Side-chain swaps in a minibinder against a flavodoxin-like protein

Our target is a flavodoxin-like domain-containing protein from Methanomicrobiales.

Target sequence: MKVLVVFFTWKGHTERLAHALARKLGTEAIRIEPVVDPGKHIGRMGLKALLGGKAEIKPIKRDMSDIDHLVIATPVWSGNLPPYTRQYLSDLSGCAGKNFSVLAEMGGSGAARVIQKAREILEAEGMEFVASIVTVEKDVEEGRFDTILDEFAEKVQAG

Starting binder sequence: MDEAAVMIELEDGQDVELAPDIEEGRKKAKELAEKAKKEGREVDVFLVKNLKTPIPEIEEIKLS

Modelled complex:
Amino acid sequence: MKVLVVFFTWKGHTERLAHALARKLGTEAIRIEPVVDPGKHIGRMGLKALLGGKAEIKPIKRDMSDIDHLVIATPVWSGNLPPYTRQYLSDLSGCAGKNFSVLAEMGGSGAARVIQKAREILEAEGMEFVASIVTVEKDVEEGRFDTILDEFAEKVQAG
Amino acid sequence: MDEAAVMIELEDGQDVELAPDIEEGRKKAKELAEKAKKEGREVDVFLVKNLKTPIPEIEEIKLS
């Protein structure tokens, strides 16, 4: 089974999670990168997330034909997918019959909706949902995520 | 009928709280900014005005 971990991060919390998960899965994590850096503040990109928008991302692997299981790791922006994450998920090809799982990193709320939005996009592309987890920013700051990532990795590997 | 939202920028994520109108949104945004300041947290708070319009306005809420 070939697993690919793809993540978006703004200040590095989701990156830490994605790299730790990739190590447990024996794979690599690749980063979704904005064409235009949002800069110091999420600001208008947060409004774009609230409104369900997309934004341009740099070249990245989009063809899933040689992958069995996609894991997408993303923070929650305004109760929604960051525009860069939405762009990536919308651009994929070779998805039919492939598995996916979602790791959401949230502040106080919104992870369930983000997971549902990712499912809507990926299931419409023919992918099969396996598992999700939610992590909170305070736990990531304090390094309290190893056990839940172990449990999540087991679910990903079983699917 | 206007709707508003309060956006709170954290480290990697951004929380949102909806409000029934701009005035309630502004009150909530100021309360959240004041709470964060009292707790010694540096968060950035934004008020989104007229959320149901095609181009909602965004105002950063600063306490001084």

Every structure and binding outcome here comes from computation rather than experiment.

1. We begin with binder swaps E9→M and D15→Q. E9 hydrogen-bonds to target H41 and the I42 and G43 backbone, while D15 bonds to the target's G108 backbone. This variant has far lower predicted affinity than the parent sequence, our best so far. It finds no reliable pose, perhaps because those bonds are disrupted.

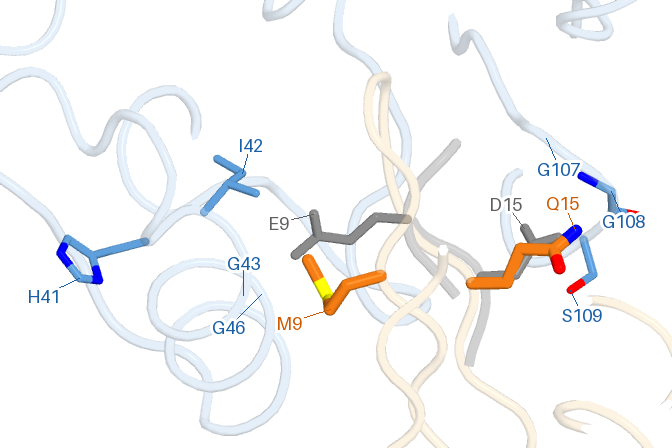
E9→M and D15→Q, with old side chains gray and new ones orange, near target H41, I42 and G108 in blue. Only one of the repeated predictions is pictured each time, with dashes for its possible hydrogen bonds; the description keeps to bonds found in a majority of the models.

2. Next comes D15→L alone, at a strand position lying against target G107. The short version: likely much worse binding. No convincing pose emerges, and leucine's inability to hydrogen-bond with that loop's backbone is a plausible reason.

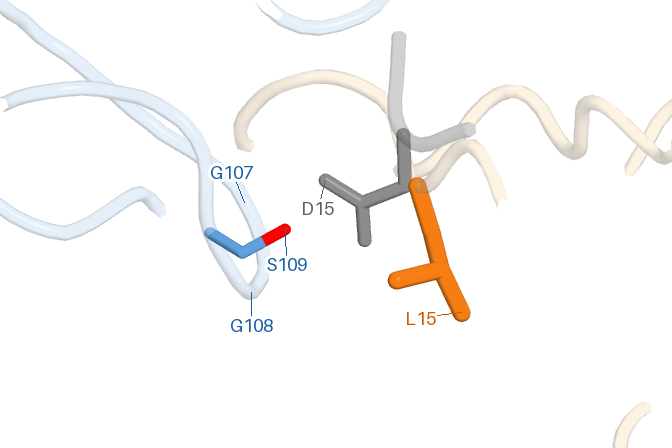
D15→L, laid onto the earlier pose, beside target G107, G108 and S109.

3. Now we pair D15→Y with L51→F, replacing residues that touch target G107 and L50, respectively. Relative to the parent sequence, the predicted interaction is far weaker. The placement is uncertain, but tyrosine may be too bulky beside the target's glycine loop.

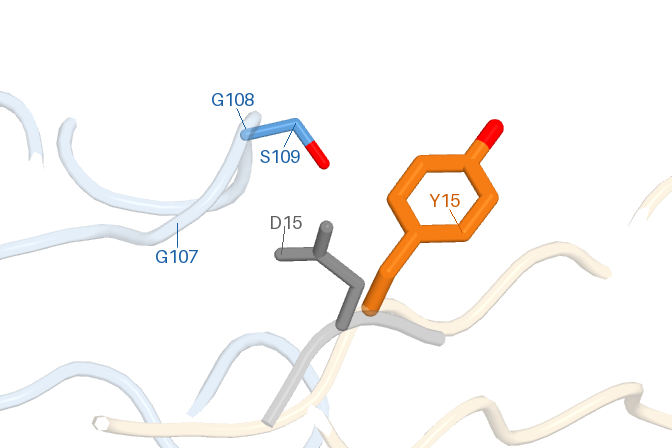
D15→Y beside target G107, G108 and S109.

4. E9→D shortens the acid reaching target H41, and Q14→S trims a residue resting on target I42 and W77. Against the target, this form is predicted to perform far worse than the parent sequence. Without a dependable pose, we can only suspect that aspartate falls short of glutamate's partners.

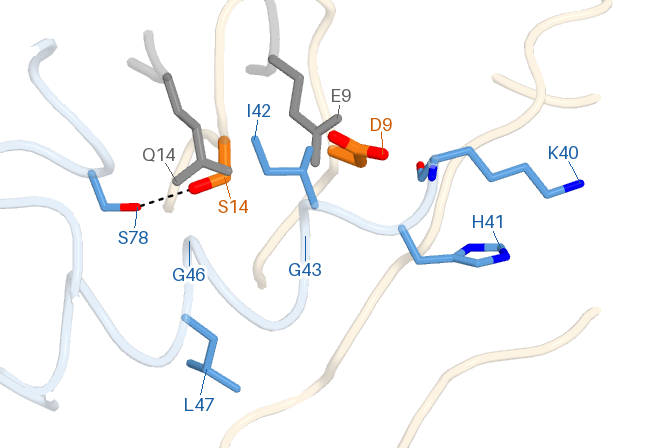
E9→D and Q14→S near target H41, I42 and S78.

5. E11→G removes a loop side chain touching target H13, and V16→F enlarges one touching target S78. These swaps yield a binder predicted to match the parent sequence, which we keep. G11 makes only glancing contact, while F16 reaches target L50, so loss and gain may cancel.

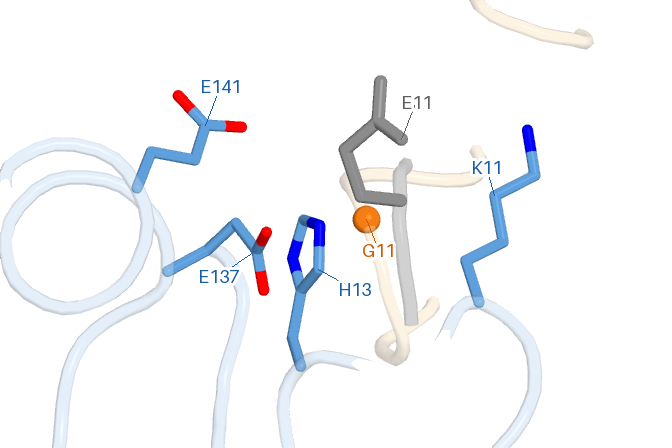
E11→G near target K11, H13, E137 and E141.

6. With E9→Y and P56→R, we change the acid beside target H41 and a loop proline on target L47. Predicted affinity is far below that of the parent sequence. There is no trustworthy pose to tell us which swap is responsible.

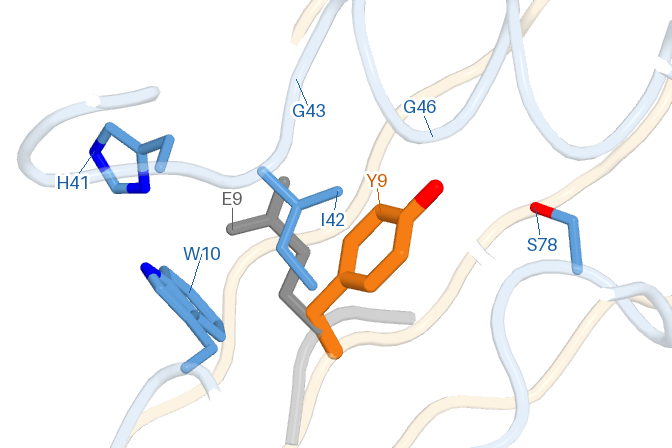
E9→Y, laid onto the earlier pose, near target W10, H41 and I42.

7. A5→L enlarges a strand residue that just brushes target L50. In short, binding is likely worse. The binder has no clear placement, so contacts cannot explain this result.

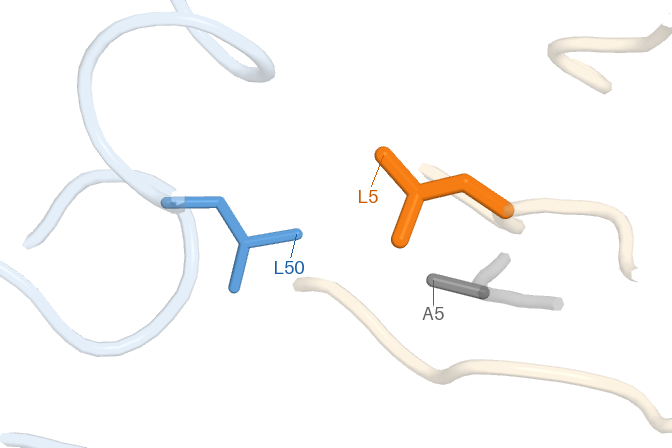
A5→L beside target L50.

8. A5→I and D15→M revisit the positions near target L50 and G108. Relative to the parent sequence, they make the modelled interaction much weaker. The pose is unresolved, as in each earlier design lacking D15, which suggests its hydrogen bond matters.

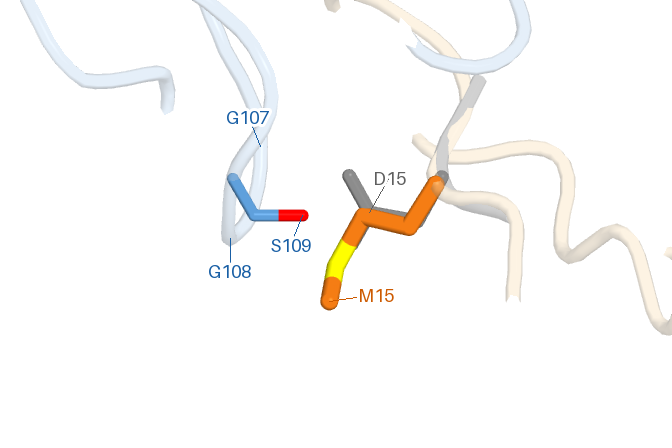
D15→M, laid onto the earlier pose, beside target G107, G108 and S109.

9. G13→S adds a side chain to a loop residue whose backbone bonds to target E137. This form is predicted to perform better than the parent sequence, and we carry it forward. Serine keeps that bond, touches target M106, and adds hydrogen bonds to target E137 and the G107 backbone. Its small hydroxyl seems to satisfy nearby polar groups.

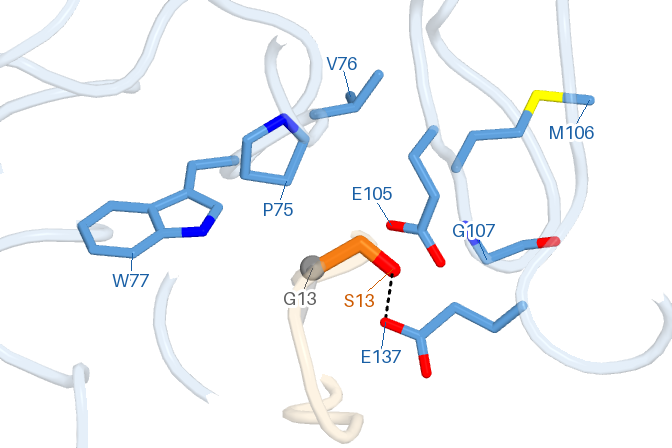
G13→S among target M106, G107 and E137.

10. L10→V alters a loop residue lying on target G107 and E137, while D15→R replaces the partner of target G108. Applied to this binder, they yield looser predicted binding. V10 retains only the E137 contact, and R15 loses the bond to G108, probably because arginine cannot accept a hydrogen bond from a backbone amide.

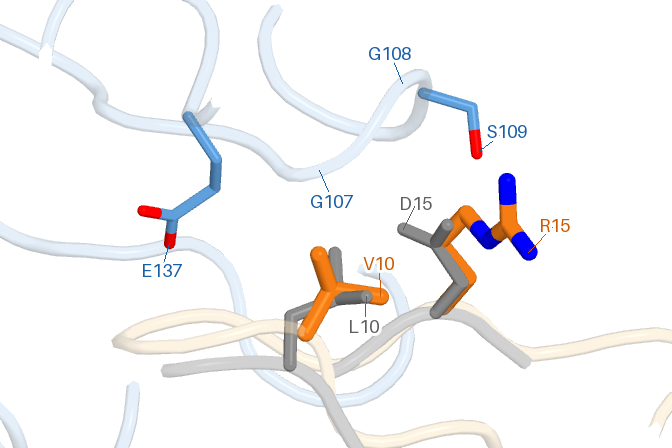
L10→V and D15→R near target G107, G108 and E137.

11. L10→K and D15→S change the same two neighbors of target G107. This variant has lower predicted affinity than the parent sequence. Both new residues merely graze the target, suggesting a loss of both packing and hydrogen bonding.

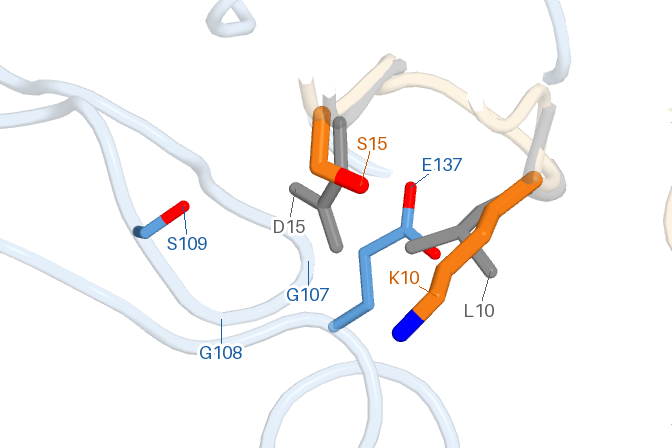
L10→K and D15→S near target G107, S109 and E137.

12. E9→L and E11→Y replace acids that contact target H41 and H13, respectively. The short version: likely much worse binding. We get no reliable pose, so lost hydrogen bonding at binder position 9 is only a guess.

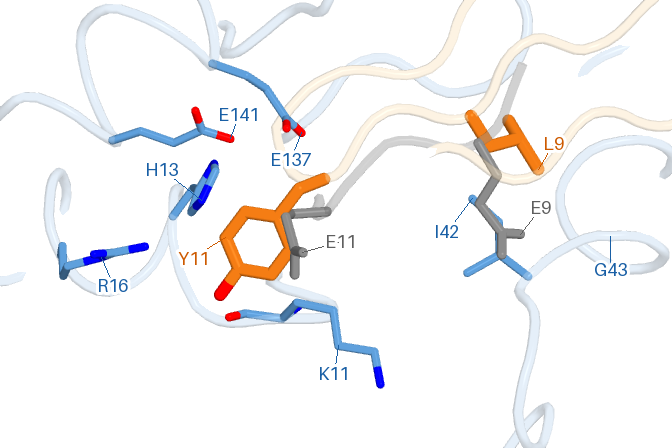
E9→L and E11→Y, laid onto the earlier pose, near target H13, I42 and G43.

13. Now we combine E9→W, beside target H41 and I42, with D12→G. Binder D12 hydrogen-bonds to target T9, T14 and the backbone between them. Relative to the parent sequence, the predicted interaction is weaker. W9 settles against target W10, I42 and W77, but G12 keeps only its backbone bonds. Losing the aspartate's network probably outweighs any aromatic gain.

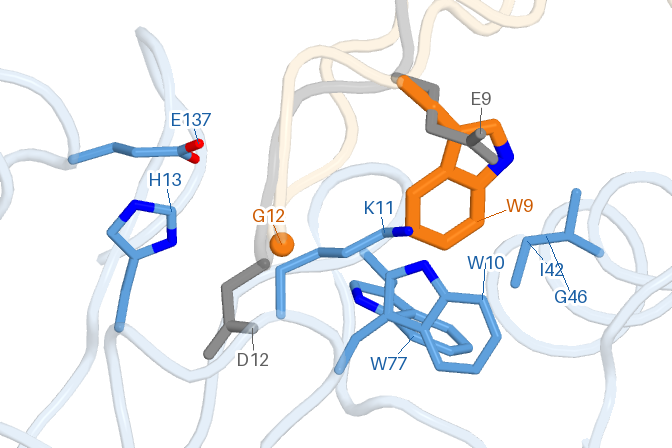
E9→W and D12→G near target W10, H13, I42 and W77.

14. M7→R changes a strand residue resting on target G46, and E9→I replaces the acid bonded to target H41. Against the target, this form is expected to perform worse than the parent sequence. R7 bonds to target S78 and the G43 backbone, while I9 only touches target I42. The new bonds apparently fail to repay the loss of E9's bonds and binder L10's packing.

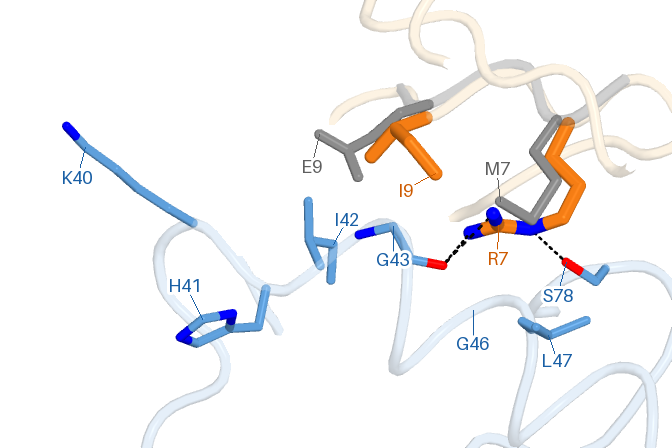
M7→R and E9→I near target I42, G43, G46 and S78.

15. L10→Y changes the residue on target G107 and E137, and Q14→S shortens one that touches target I42 and bonds to S78. Together they yield a tighter predicted binder, our new parent sequence. Y10 keeps leucine's contacts. S14 preserves backbone pairing with target V76 and S78, and its hydroxyl bonds to the S78 backbone. Binder D15 also gains a bond to the target's S109 backbone. The strand may sit more snugly, though neither swap earns sole credit.

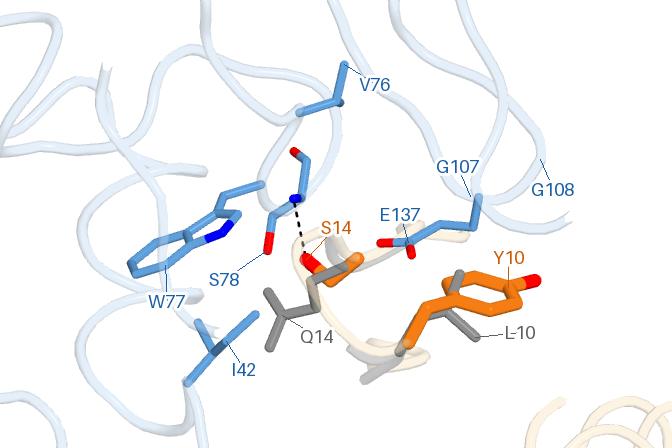
L10→Y and Q14→S near target V76, S78, G107 and E137.

16. S14→Q restores glutamine beside target S78, and D44→L replaces a strand residue touching target H41. Predicted affinity is lower than for the parent sequence. L44 still touches H41, while Q14 regains target I42 but lacks serine's side-chain bond to the S78 backbone. That hints at a preference for serine without isolating it.

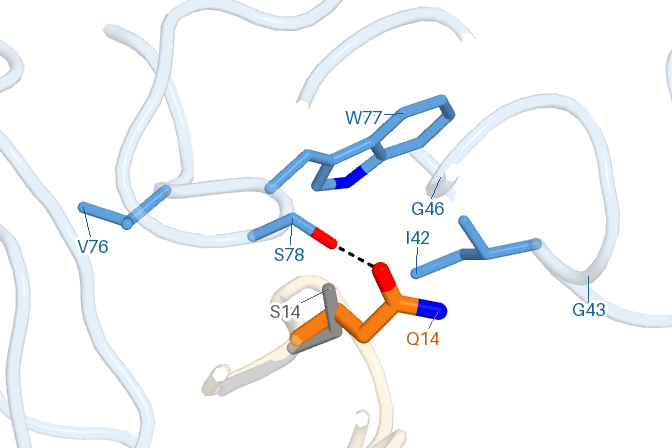
S14→Q near target I42, V76 and S78.

17. D12→L changes only the aspartate cradled by target residues T9 through T14. In brief, binding is likely far worse. Leucine touches target K11, H13 and E137, but every side-chain hydrogen bond is gone. This pocket of backbone amides and threonine hydroxyls appears to want an anion.

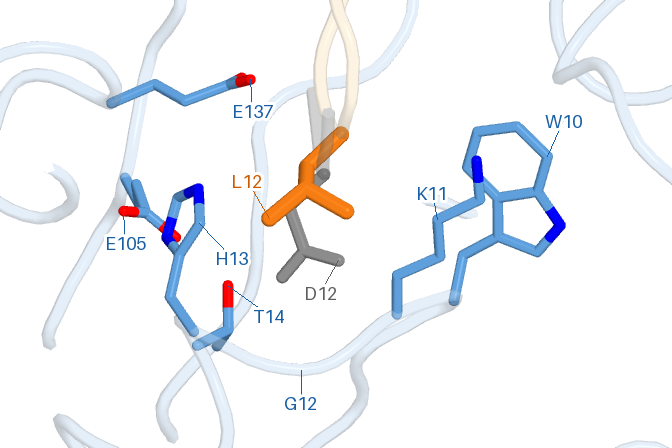
D12→L among target K11, H13, T14 and E137.

18. S14→K puts a long, positive side chain on the residue paired with target V76 and S78. Relative to the parent sequence, the computed interaction is weaker. The pairing survives and lysine reaches target G46 and W77, but binder E9 loses contact with target H41 and I42, possibly through crowding.

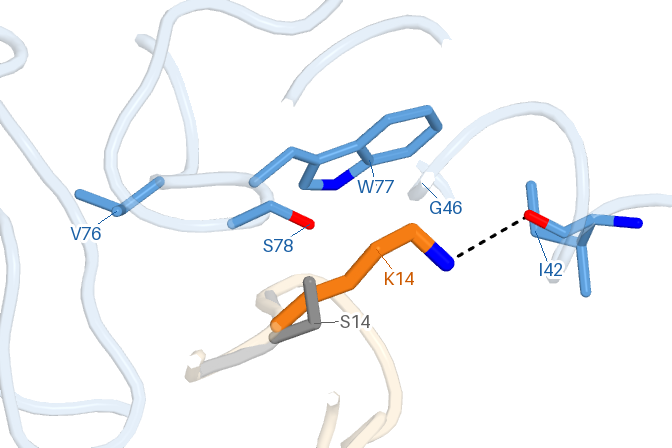
S14→K near target G46, V76, W77 and S78.

19. Here we combine E9→W and D44→L. Both old residues touch target H41, and E9 bonds to the target's I42 and G43 backbone. This form is predicted to perform better than the parent sequence, so we keep both swaps. W9 nestles against target W10, I42, G46 and W77, this time with binder D12 intact, while L44 hardly reaches the target. Aromatic packing is the likely benefit, although neither swap is tested alone.

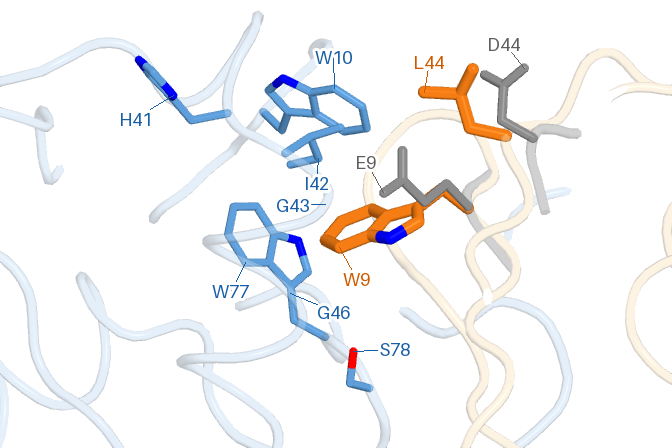
E9→W and D44→L near target W10, I42, G46 and W77.

Design 19 is our best overall, with far better predicted binding than the start. It carries E9→W, L10→Y, G13→S, Q14→S and D44→L.

Final binder sequence: MDEAAVMIWYEDSSDVELAPDIEEGRKKAKELAEKAKKEGREVLVFLVKNLKTPIPEIEEIKLS

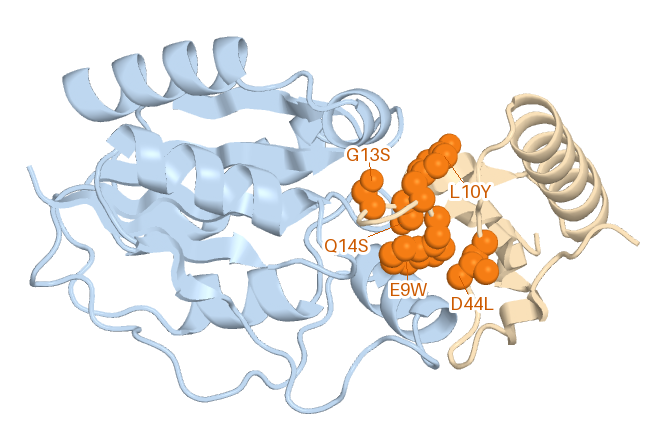
The final complex, with the target pale blue, the binder pale orange and side chains that differ from the start as orange spheres.

So what does this target want? The predictions favor short, polar side chains at binder positions 12 through 15. D12 fills the target's T9 to T14 pocket, and S13 bonds to target E105, G107 and E137. S14 pairs with target V76 and S78, and D15 holds the backbone of target G108 and S109.

Around that center, they favor larger packing residues: binder W9 against target W10, I42 and W77, and binder Y10 against target G107 and E137, though each is supported only alongside another swap. Binder M7, V16, F46, P56 and I58 cover the target's helical surface from I42 to L50.

The predictions argue against replacing either aspartate at binder positions 12 and 15, putting a long side chain at 14, or enlarging A5. At position 9, hydrophobicity alone seems insufficient, since designs carrying methionine, leucine, isoleucine or tyrosine there, each with a second swap, all have weaker predicted binding.